# Substitutions in a nanobody against 3-oxoacyl-ACP reductase

The target is 3-oxoacyl-ACP reductase from an Acidobacteriota bacterium.

Target sequence: MIPHMQRNGGGRFIAITSTSVKGSIPDLIMSNAIRPAVVGLLKSLSLEFGKDNITFNNVAPGYTATERLNELAGTRALAANVSIEEIRKRWSQEIPLARLARPEEVADAIVWLASERASYVTGQTILVDGGRYPGVA

Starting nanobody, numbered sequentially along the chain: EVQLLESGGGLVQPGGSLRLSCAASGRTFDLAFMAWFRQAPGKERELVSEINIKGNAYYADSVKGRFTISRDNSKNTLYLQMNSLKPEDTAVYYCNAFRLDSSGDASYWGQGTLVTVSS

In silico complex, binder last:
Amino acid sequence: MIPHMQRNGGGRFIAITSTSVKGSIPDLIMSNAIRPAVVGLLKSLSLEFGKDNITFNNVAPGYTATERLNELAGTRALAANVSIEEIRKRWSQEIPLARLARPEEVADAIVWLASERASYVTGQTILVDGGRYPGVA
Amino acid sequence: EVQLLESGGGLVQPGGSLRLSCAASGRTFDLAFMAWFRQAPGKERELVSEINIKGNAYYADSVKGRFTISRDNSKNTLYLQMNSLKPEDTAVYYCNAFRLDSSGDASYWGQGTLVTVSS
């Protein structure tokens, strides 16, 4: 895809990875691996292809309230004999915003990074995790 | 893929203690929660206790004050210290782990370890 972006005078490359404390690999299947290596690769690409007006960024979502996760919460609530709201509260315990992300909140970050409003943002990893990740840098 | 292997079950008298262990292997770095479930003969499987990666723990009312869950993230091992055991605690105890990320909600189970509390 990079040669196509070079011919078109620019482009947007956006990777999506997990914010898990142990890291993950961005791909279309959301596989796991070495988070620092992925961040480093995107940074290197941004340095190499920045002159081609191509931005390279990574979105790292936190715990997100997908339909699948909502079904799991229901099953867990039955097994624990508590409300589904109590299960969600337990799952949100370590999140400063005290809730799971909505899928559209993650999508909004991706749309922003793909837009002209993010034209000066490259080489970055943007956490969309409600503040869960404790690192300063 | 995660593999869970429980150990530490056995026969114990009422009032006694046991410590269960669950060794996790494979892709363990992003397991948001680990838990102990139990299933007594003829009963539904129930949640005994669960613990998140930060160490926040939750207990069923029937075991509060008697059982302590802990996890050693460096060894990928989950523990359940069971004190003041009662005949009602007799069950197969299962280790459980799951992820909360957007990549897929995978839940994994061990094969179980039998705990029998009997005179």
């Amino acid at each position: 895809m990079i040669p196509h972006m070079q011919r078109n005078g620019g482009g947007r490359f956006i990777a999506i990875t997990s914010t898990s404390v142990k890291g993950s690999i961005p791909d279309l299947i959301m596989s796991n691996a070495i988070r620092p290596a992925v961040v480093g690769l995107l940074k290197s690409l941004s340095l190499e292809f920045g002159k081609d007006n191509i931005t390279f960024n990574n979105v790292a979502p936190g715990y997100t309230a997908t339909e699948r996760l909502n079904e799991l919460a229901g099953t867990r609530a039955l097994a624990a004999n508590v409300s589904i709201e109590e299960i969600r509260k337990r799952w949100s315990q370590e999140i400063p915003l005290a809730r799971l992300a909505r899928p559209e909140e993650v999508a909004d970050a991706i749309v922003w990074l793909a837009s002209e409003r993010a034209s000066y943002v490259t080489g970055q990893t943007i956490l969309v995790d409600g503040g869960r990740y404790p690192g300063v840098a | 893929e995660v593999q869970l292997l429980e150990s530490g079950g056995g026969l114990v008298q009422p009032g006694g203690s046991l410590r269960l262990s669950c060794a996790a292997s494979g892709r363990t770095f992003d397991l948001a929660f680990m838990a102990w479930f139990r299933q007594a003969p003829g009963k539904e499987r129930e949640l005994v206790s669960e613990i998140n990666i930060k160490g926040n723990a939750y207990y069923a009312d029937s075991v509060k004050g008697r059982f302590t869950i802990s996890r050693d993230n460096s060894k990928n091992t989950l523990y359940l210290q069971m004190n003041s055991l009662k005949p009602e605690d007799t069950a197969v105890y299962y280790c459980n782990a799951f992820r909360l990320d957007s990549s897929g909600d995978a839940s994994y189970w061990g094969q179980g370890t039998l705990v029998t509390v009997s005179s």

All structures and binding changes here are computed predictions rather than measurements.

## Mutant 1

Q: Is binding preserved, improved, or reduced following the binder substitutions A32->S and D101->E?

A: Preserved, the prediction says. In CDR1, S32 hydrogen-bonds to target Y63, which alanine only grazes. In CDR3, E101 trades packing on target S18 for slight contact with T19. The pose shifts, and the starting design remains the baseline.

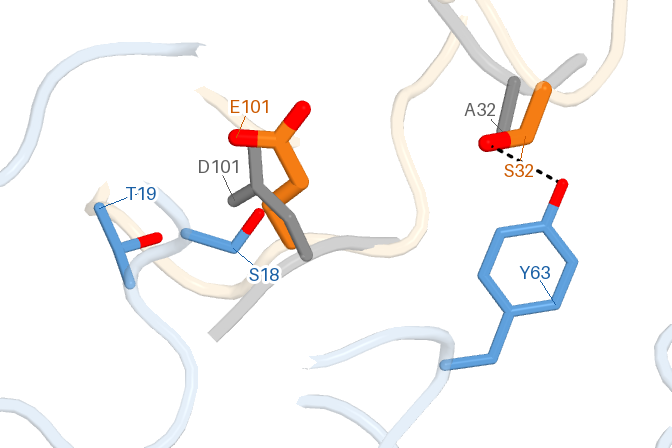
A32->S and D101->E, with old side chains gray, new ones orange, and target S18, T19 and Y63 blue. These views use one predicted model apiece and draw its polar contacts as dashes; some don't hold up in repeat predictions, and the text doesn't count them.

## Mutant 2

Q: Would the binder bind better or worse after F29->D and N96->I?

A: Far worse, as modelled. In the baseline, CDR1's F29 brushes target S20, and CDR3's N96 hydrogen-bonds to target R76. Isoleucine's side chain cannot make that bond, a possible cause, but the mutant has no reliable pose and neither substitution is isolated. Both are dropped.

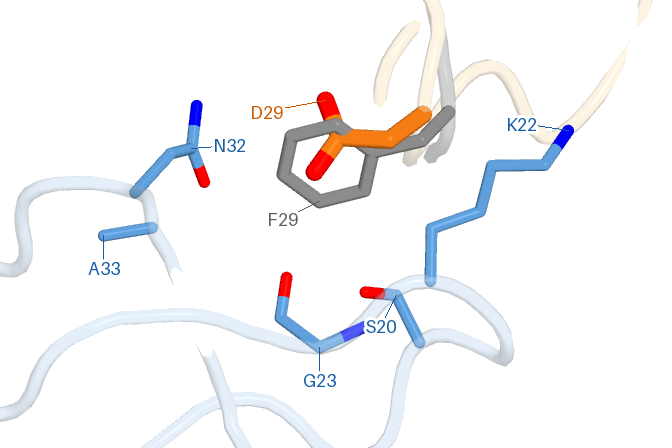
F29->D overlaid on the baseline pose, near target S20, K22 and G23.

## Mutant 3

Q: If the binder carried S102->G and D105->P, would its binding get stronger?

A: Yes, it is predicted to. In CDR3, S102 has no steady partner, whereas G102 hydrogen-bonds to target P61, backbone to backbone. D105 rests on target L69, while P105 packs against target R68 and L72 and makes a backbone hydrogen bond to R68. Glycine's flexibility and proline's rigid ring may together help seat the loop. This mutant becomes the baseline.

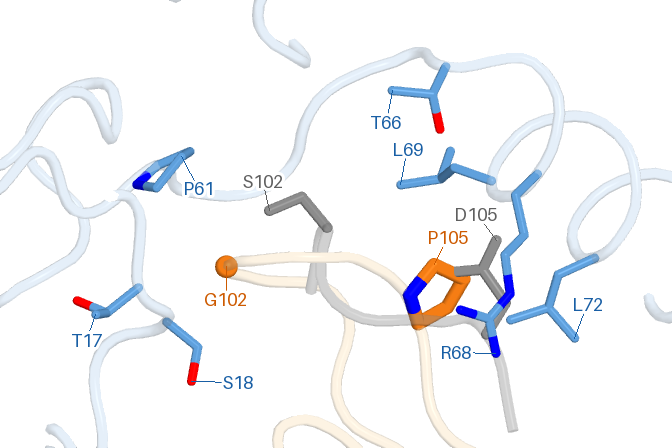
S102->G and D105->P with target P61, R68, L69 and L72.

## Mutant 4

Q: Is binding preserved, improved, or reduced following Y58->F?

A: Predicted binding is preserved. Either CDR2 ring lies against target R90, although the pose shifts, so the hydroxyl seems dispensable. The baseline keeps tyrosine.

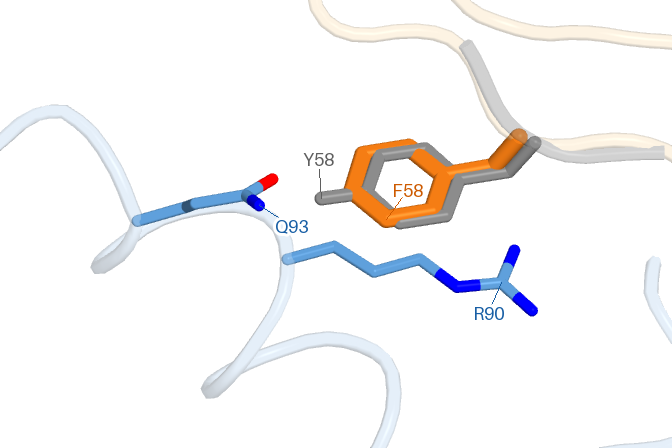
Y58->F with target R90 and Q93.

## Mutant 5

Q: Would the binder bind better or worse after D101->E and S103->L?

A: Neither, it is expected to be similar. Both acids hydrogen-bond to target T19, and the longer glutamate adds a salt bridge to target R132. S103 skims target S18, while L103 packs against target I16, P61 and T64. The extra contacts bring no evident gain, and the baseline stands.

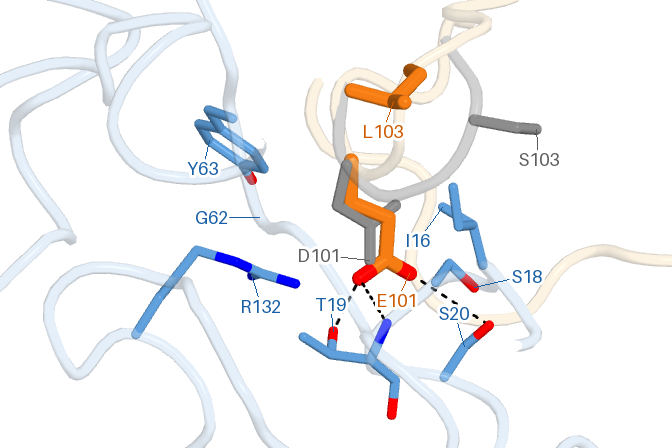
D101->E and S103->L with target I16, T19 and R132.

## Mutant 6

Q: If the binder carried A32->S and F33->P, would its binding get stronger?

A: No, computed binding stays about the same. These CDR1 positions lose their packing on target Y63 and W91. The pose shifts, and new backbone hydrogen bonds from binder L31 to target R132 and binder I53 to target E94 may compensate. Neither substitution is kept.

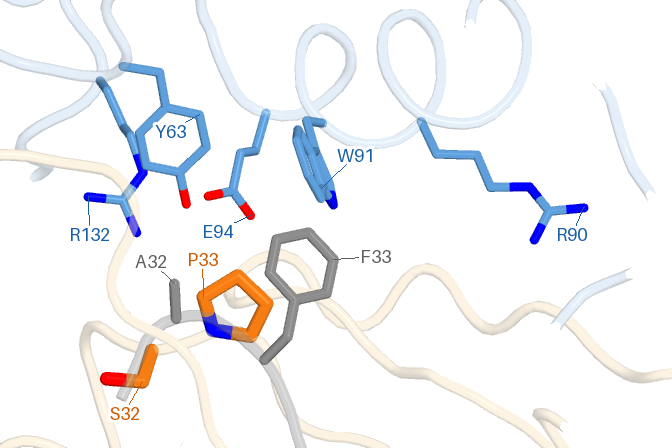
A32->S and F33->P with target Y63, W91, E94 and R132.

## Mutant 7

Q: Is binding preserved, improved, or reduced following A32->S alone?

A: Preserved, as modelled. Serine keeps alanine's packing on target Y63 and adds a hydrogen bond, which may only repay the cost of taking its hydroxyl out of water. Alanine stays.

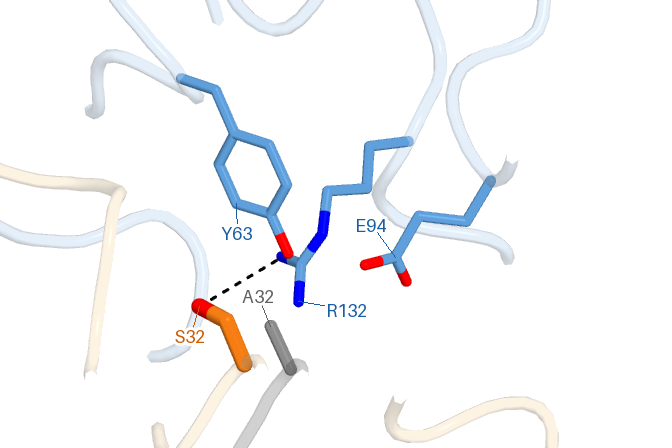
A32->S with target Y63, E94 and R132.

## Mutant 8

Q: Would the binder bind better or worse after A35->Q and E50->S?

A: Much worse, by prediction. CDR2's E50 forms salt bridges with target R76 and R90, which neutral serine cannot replace. A35 just reaches target R76, so glutamine might crowd it. With no reliable pose, either explanation is tentative. Both substitutions are discarded.

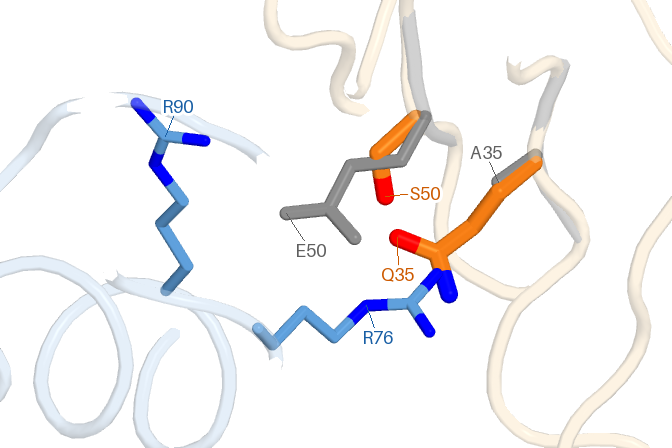
A35->Q and E50->S overlaid on the baseline pose, with target R76 and R90.

## Mutant 9

Q: If the binder carried D101->E alone, would its binding get stronger?

A: No, little change is predicted. Aspartate hydrogen-bonds to target T19, whereas glutamate packs against target S18 and pairs with R132. Binder G102 also loses its bond to target P61, so gains and losses may cancel. The baseline is unchanged.

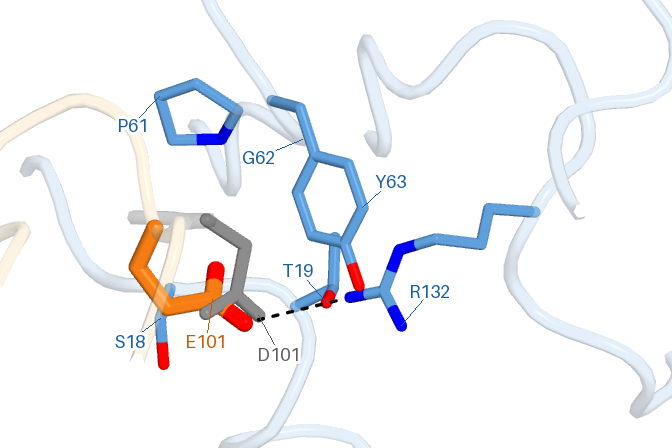
D101->E with target S18, T19, P61 and R132.

## Mutant 10

Q: Is binding preserved, improved, or reduced following F33->P alone?

A: Modelled binding is preserved. Proline, like phenylalanine, rests on target W91, suggesting that an aromatic ring is optional. In the shifted pose, binder A32 and I53 gain backbone hydrogen bonds to target Y63 and E94, respectively. F33 stays.

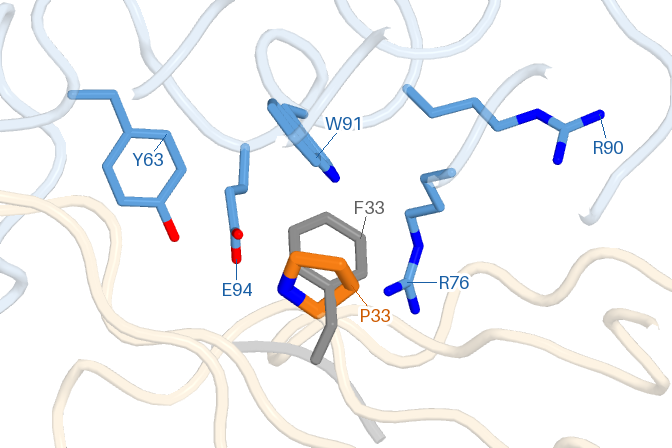
F33->P with target Y63, W91 and E94.

## Mutant 11

Q: Would the binder bind better or worse after L31->F?

A: Neither, the prediction is similar. Leucine and phenylalanine both lack a steady target contact at this CDR1 position, so the larger ring seems to have nothing to engage. The baseline keeps leucine.

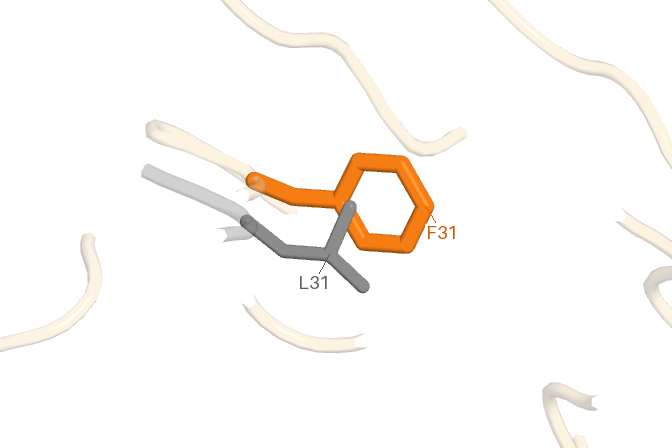
L31->F, with no target residue near enough to draw.

## Mutant 12

Q: If the binder carried L31->K and F33->M, would its binding get stronger?

A: No, it is predicted to weaken instead. Position 31 gains a backbone hydrogen bond to target R132, and M33 still meets target W91. The pose shifts, and binder A32, L47 and N56 lose packing on target Y63, A79 and Q93. Similar losses are tolerated with F33->P, so the contacts do not fully explain the drop. The pair is rejected.

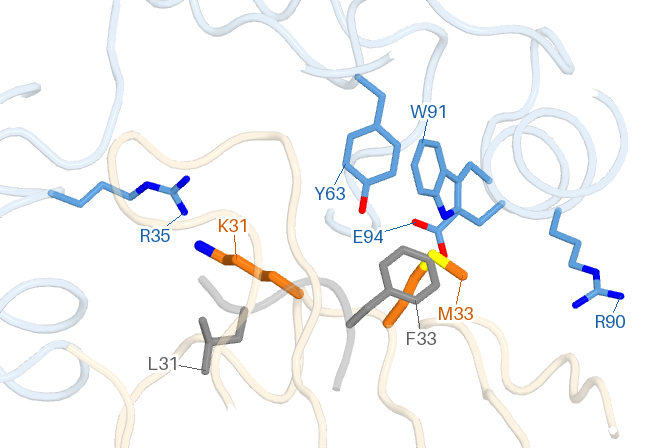
L31->K and F33->M with target Y63, W91 and E94.

## Mutant 13

Q: Is binding preserved, improved, or reduced following F98->L?

A: Improved, according to the prediction. Both CDR3 side chains pack against target R76 and W91, so the contacts alone do not explain the gain. The smaller leucine may fit more comfortably beside these bulky helix residues. This mutant becomes the baseline.

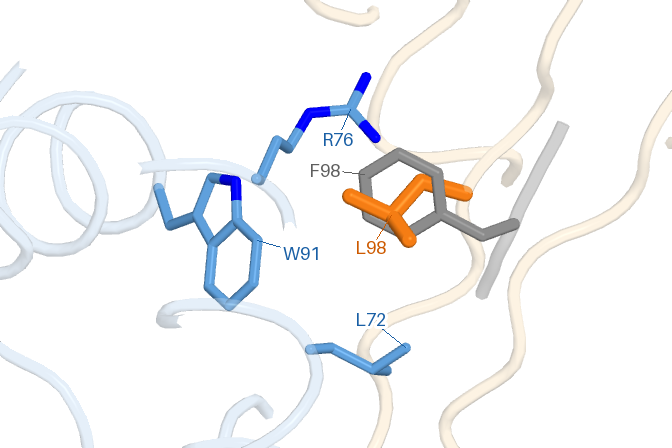
F98->L with target L72, R76 and W91.

## Mutant 14

Q: Would the binder bind better or worse after A32->S and R99->D?

A: Neither, computed binding is similar. S32 again adds a hydrogen bond to target Y63. CDR3 position 99 has no steady partner with either charge, which may be why the reversal is tolerated. The baseline stands.

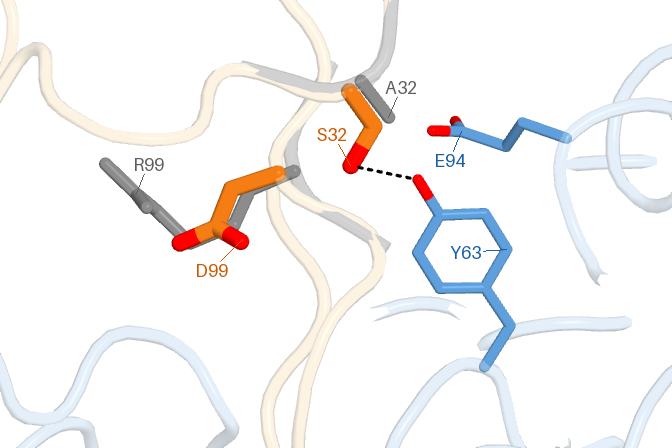
A32->S and R99->D with target Y63 and E94.

## Mutant 15

Q: If the binder carried F29->D and D30->G, would its binding get stronger?

A: No, it is expected to stay about the same. In the baseline, F29 lies against target S20, G23 and S24, and D30 forms a salt bridge with target R132. These contacts all vanish, suggesting that they contribute little and making N96->I the likelier cause of the loss in mutant 2. Neither substitution is kept.

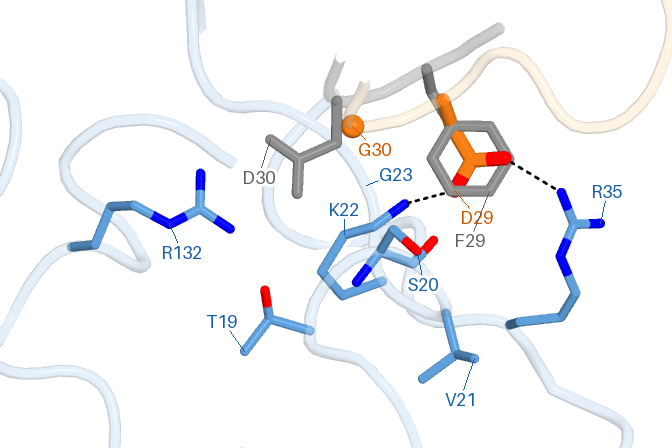
F29->D and D30->G with target S20, G23 and R132.

## Mutant 16

Q: Is binding preserved, improved, or reduced following F29->T and N52->G?

A: Preserved, as computed. T29 gives up the ring's contacts with target S20, G23 and S24, while CDR2 position 52 grazes target E94 instead of Q93. Binder I53 and K54 gain backbone hydrogen bonds to target E94, perhaps because glycine loosens the loop. The baseline is unchanged.

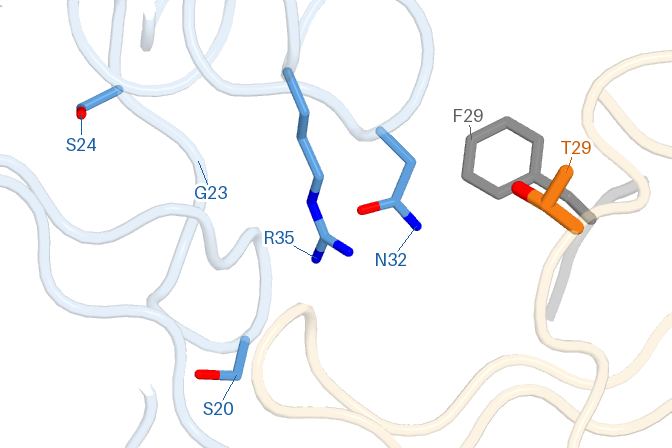
F29->T with target S20, G23 and S24.

## Mutant 17

Q: Would the binder, now carrying L98, bind better or worse after F33->P?

A: Neither, it is predicted to be similar. F33 touches target R90 and W91, and proline keeps only W91. Binder E50 exchanges its salt bridge with target R90 for a hydrogen bond to W91, apparently an even trade overall. F33 stays.

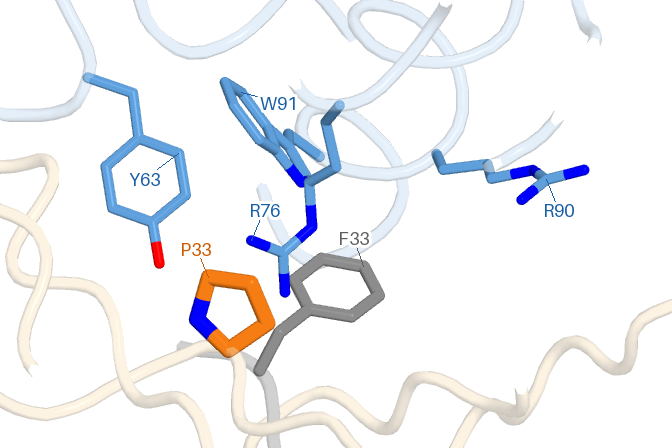
F33->P with target Y63, R90 and W91.

## Mutant 18

Q: If the binder carried S107->E, would its binding get stronger?

A: No, modelled binding stays about the same. In CDR3, serine brushes target L72, while glutamate forms a salt bridge with target R76. That arginine already has binder E50 and N96 as partners, so another may add little. The substitution is not kept.

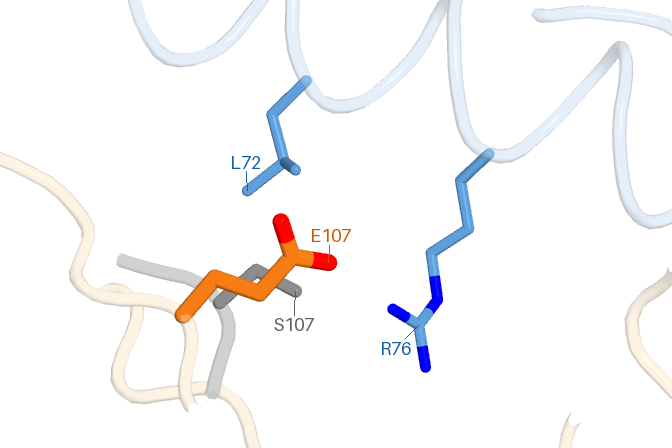
S107->E with target L72 and R76.

## What the predictions favor

The best design is mutant 13, which carries F98->L, S102->G and D105->P. It is predicted to bind far better than the starting nanobody, with moderate confidence in the modelled interface.

Final sequence: EVQLLESGGGLVQPGGSLRLSCAASGRTFDLAFMAWFRQAPGKERELVSEINIKGNAYYADSVKGRFTISRDNSKNTLYLQMNSLKPEDTAVYYCNALRLDGSGPASYWGQGTLVTVSS

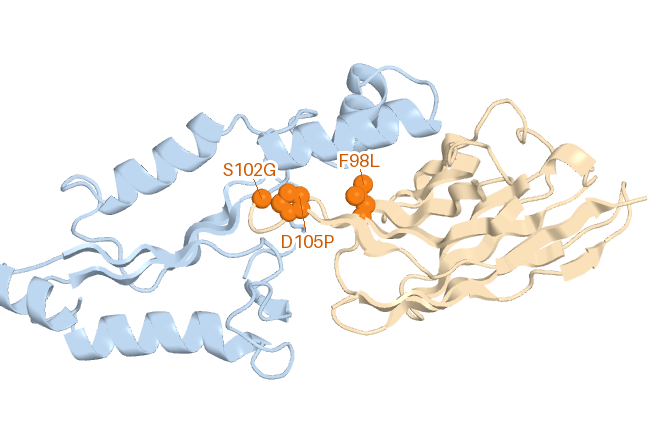
The final complex, with the target pale blue, the binder pale orange, and side chains that differ from the start as orange spheres.

The predictions favor polar partners for the target's helical arginines: an acid at binder position 50 for target R76 and R90, and a hydrogen-bonding side chain at 96 for R76. Both large losses involve replacing one of these binder residues, though always alongside another substitution.

Around them, the modelled interface relies on nonpolar packing. Leucine is preferred to phenylalanine at binder position 98, where it joins binder F33 and L100 on target W91, and proline also serves at 33. Framework F37 and L47 cover target A79 and A80 but are never varied. In CDR3, glycine at 102 and proline at 105 are favored as a pair, bonding to the backbone of target P61 and G62 and packing against target R68 and L69.

The predictions argue against removing binder E50 or N96, and against combining K31 with M33. They give little reward for extra hydrogen bonds or salt bridges at binder positions 32, 101 and 107, so a new contact alone is a poor reason to keep a substitution.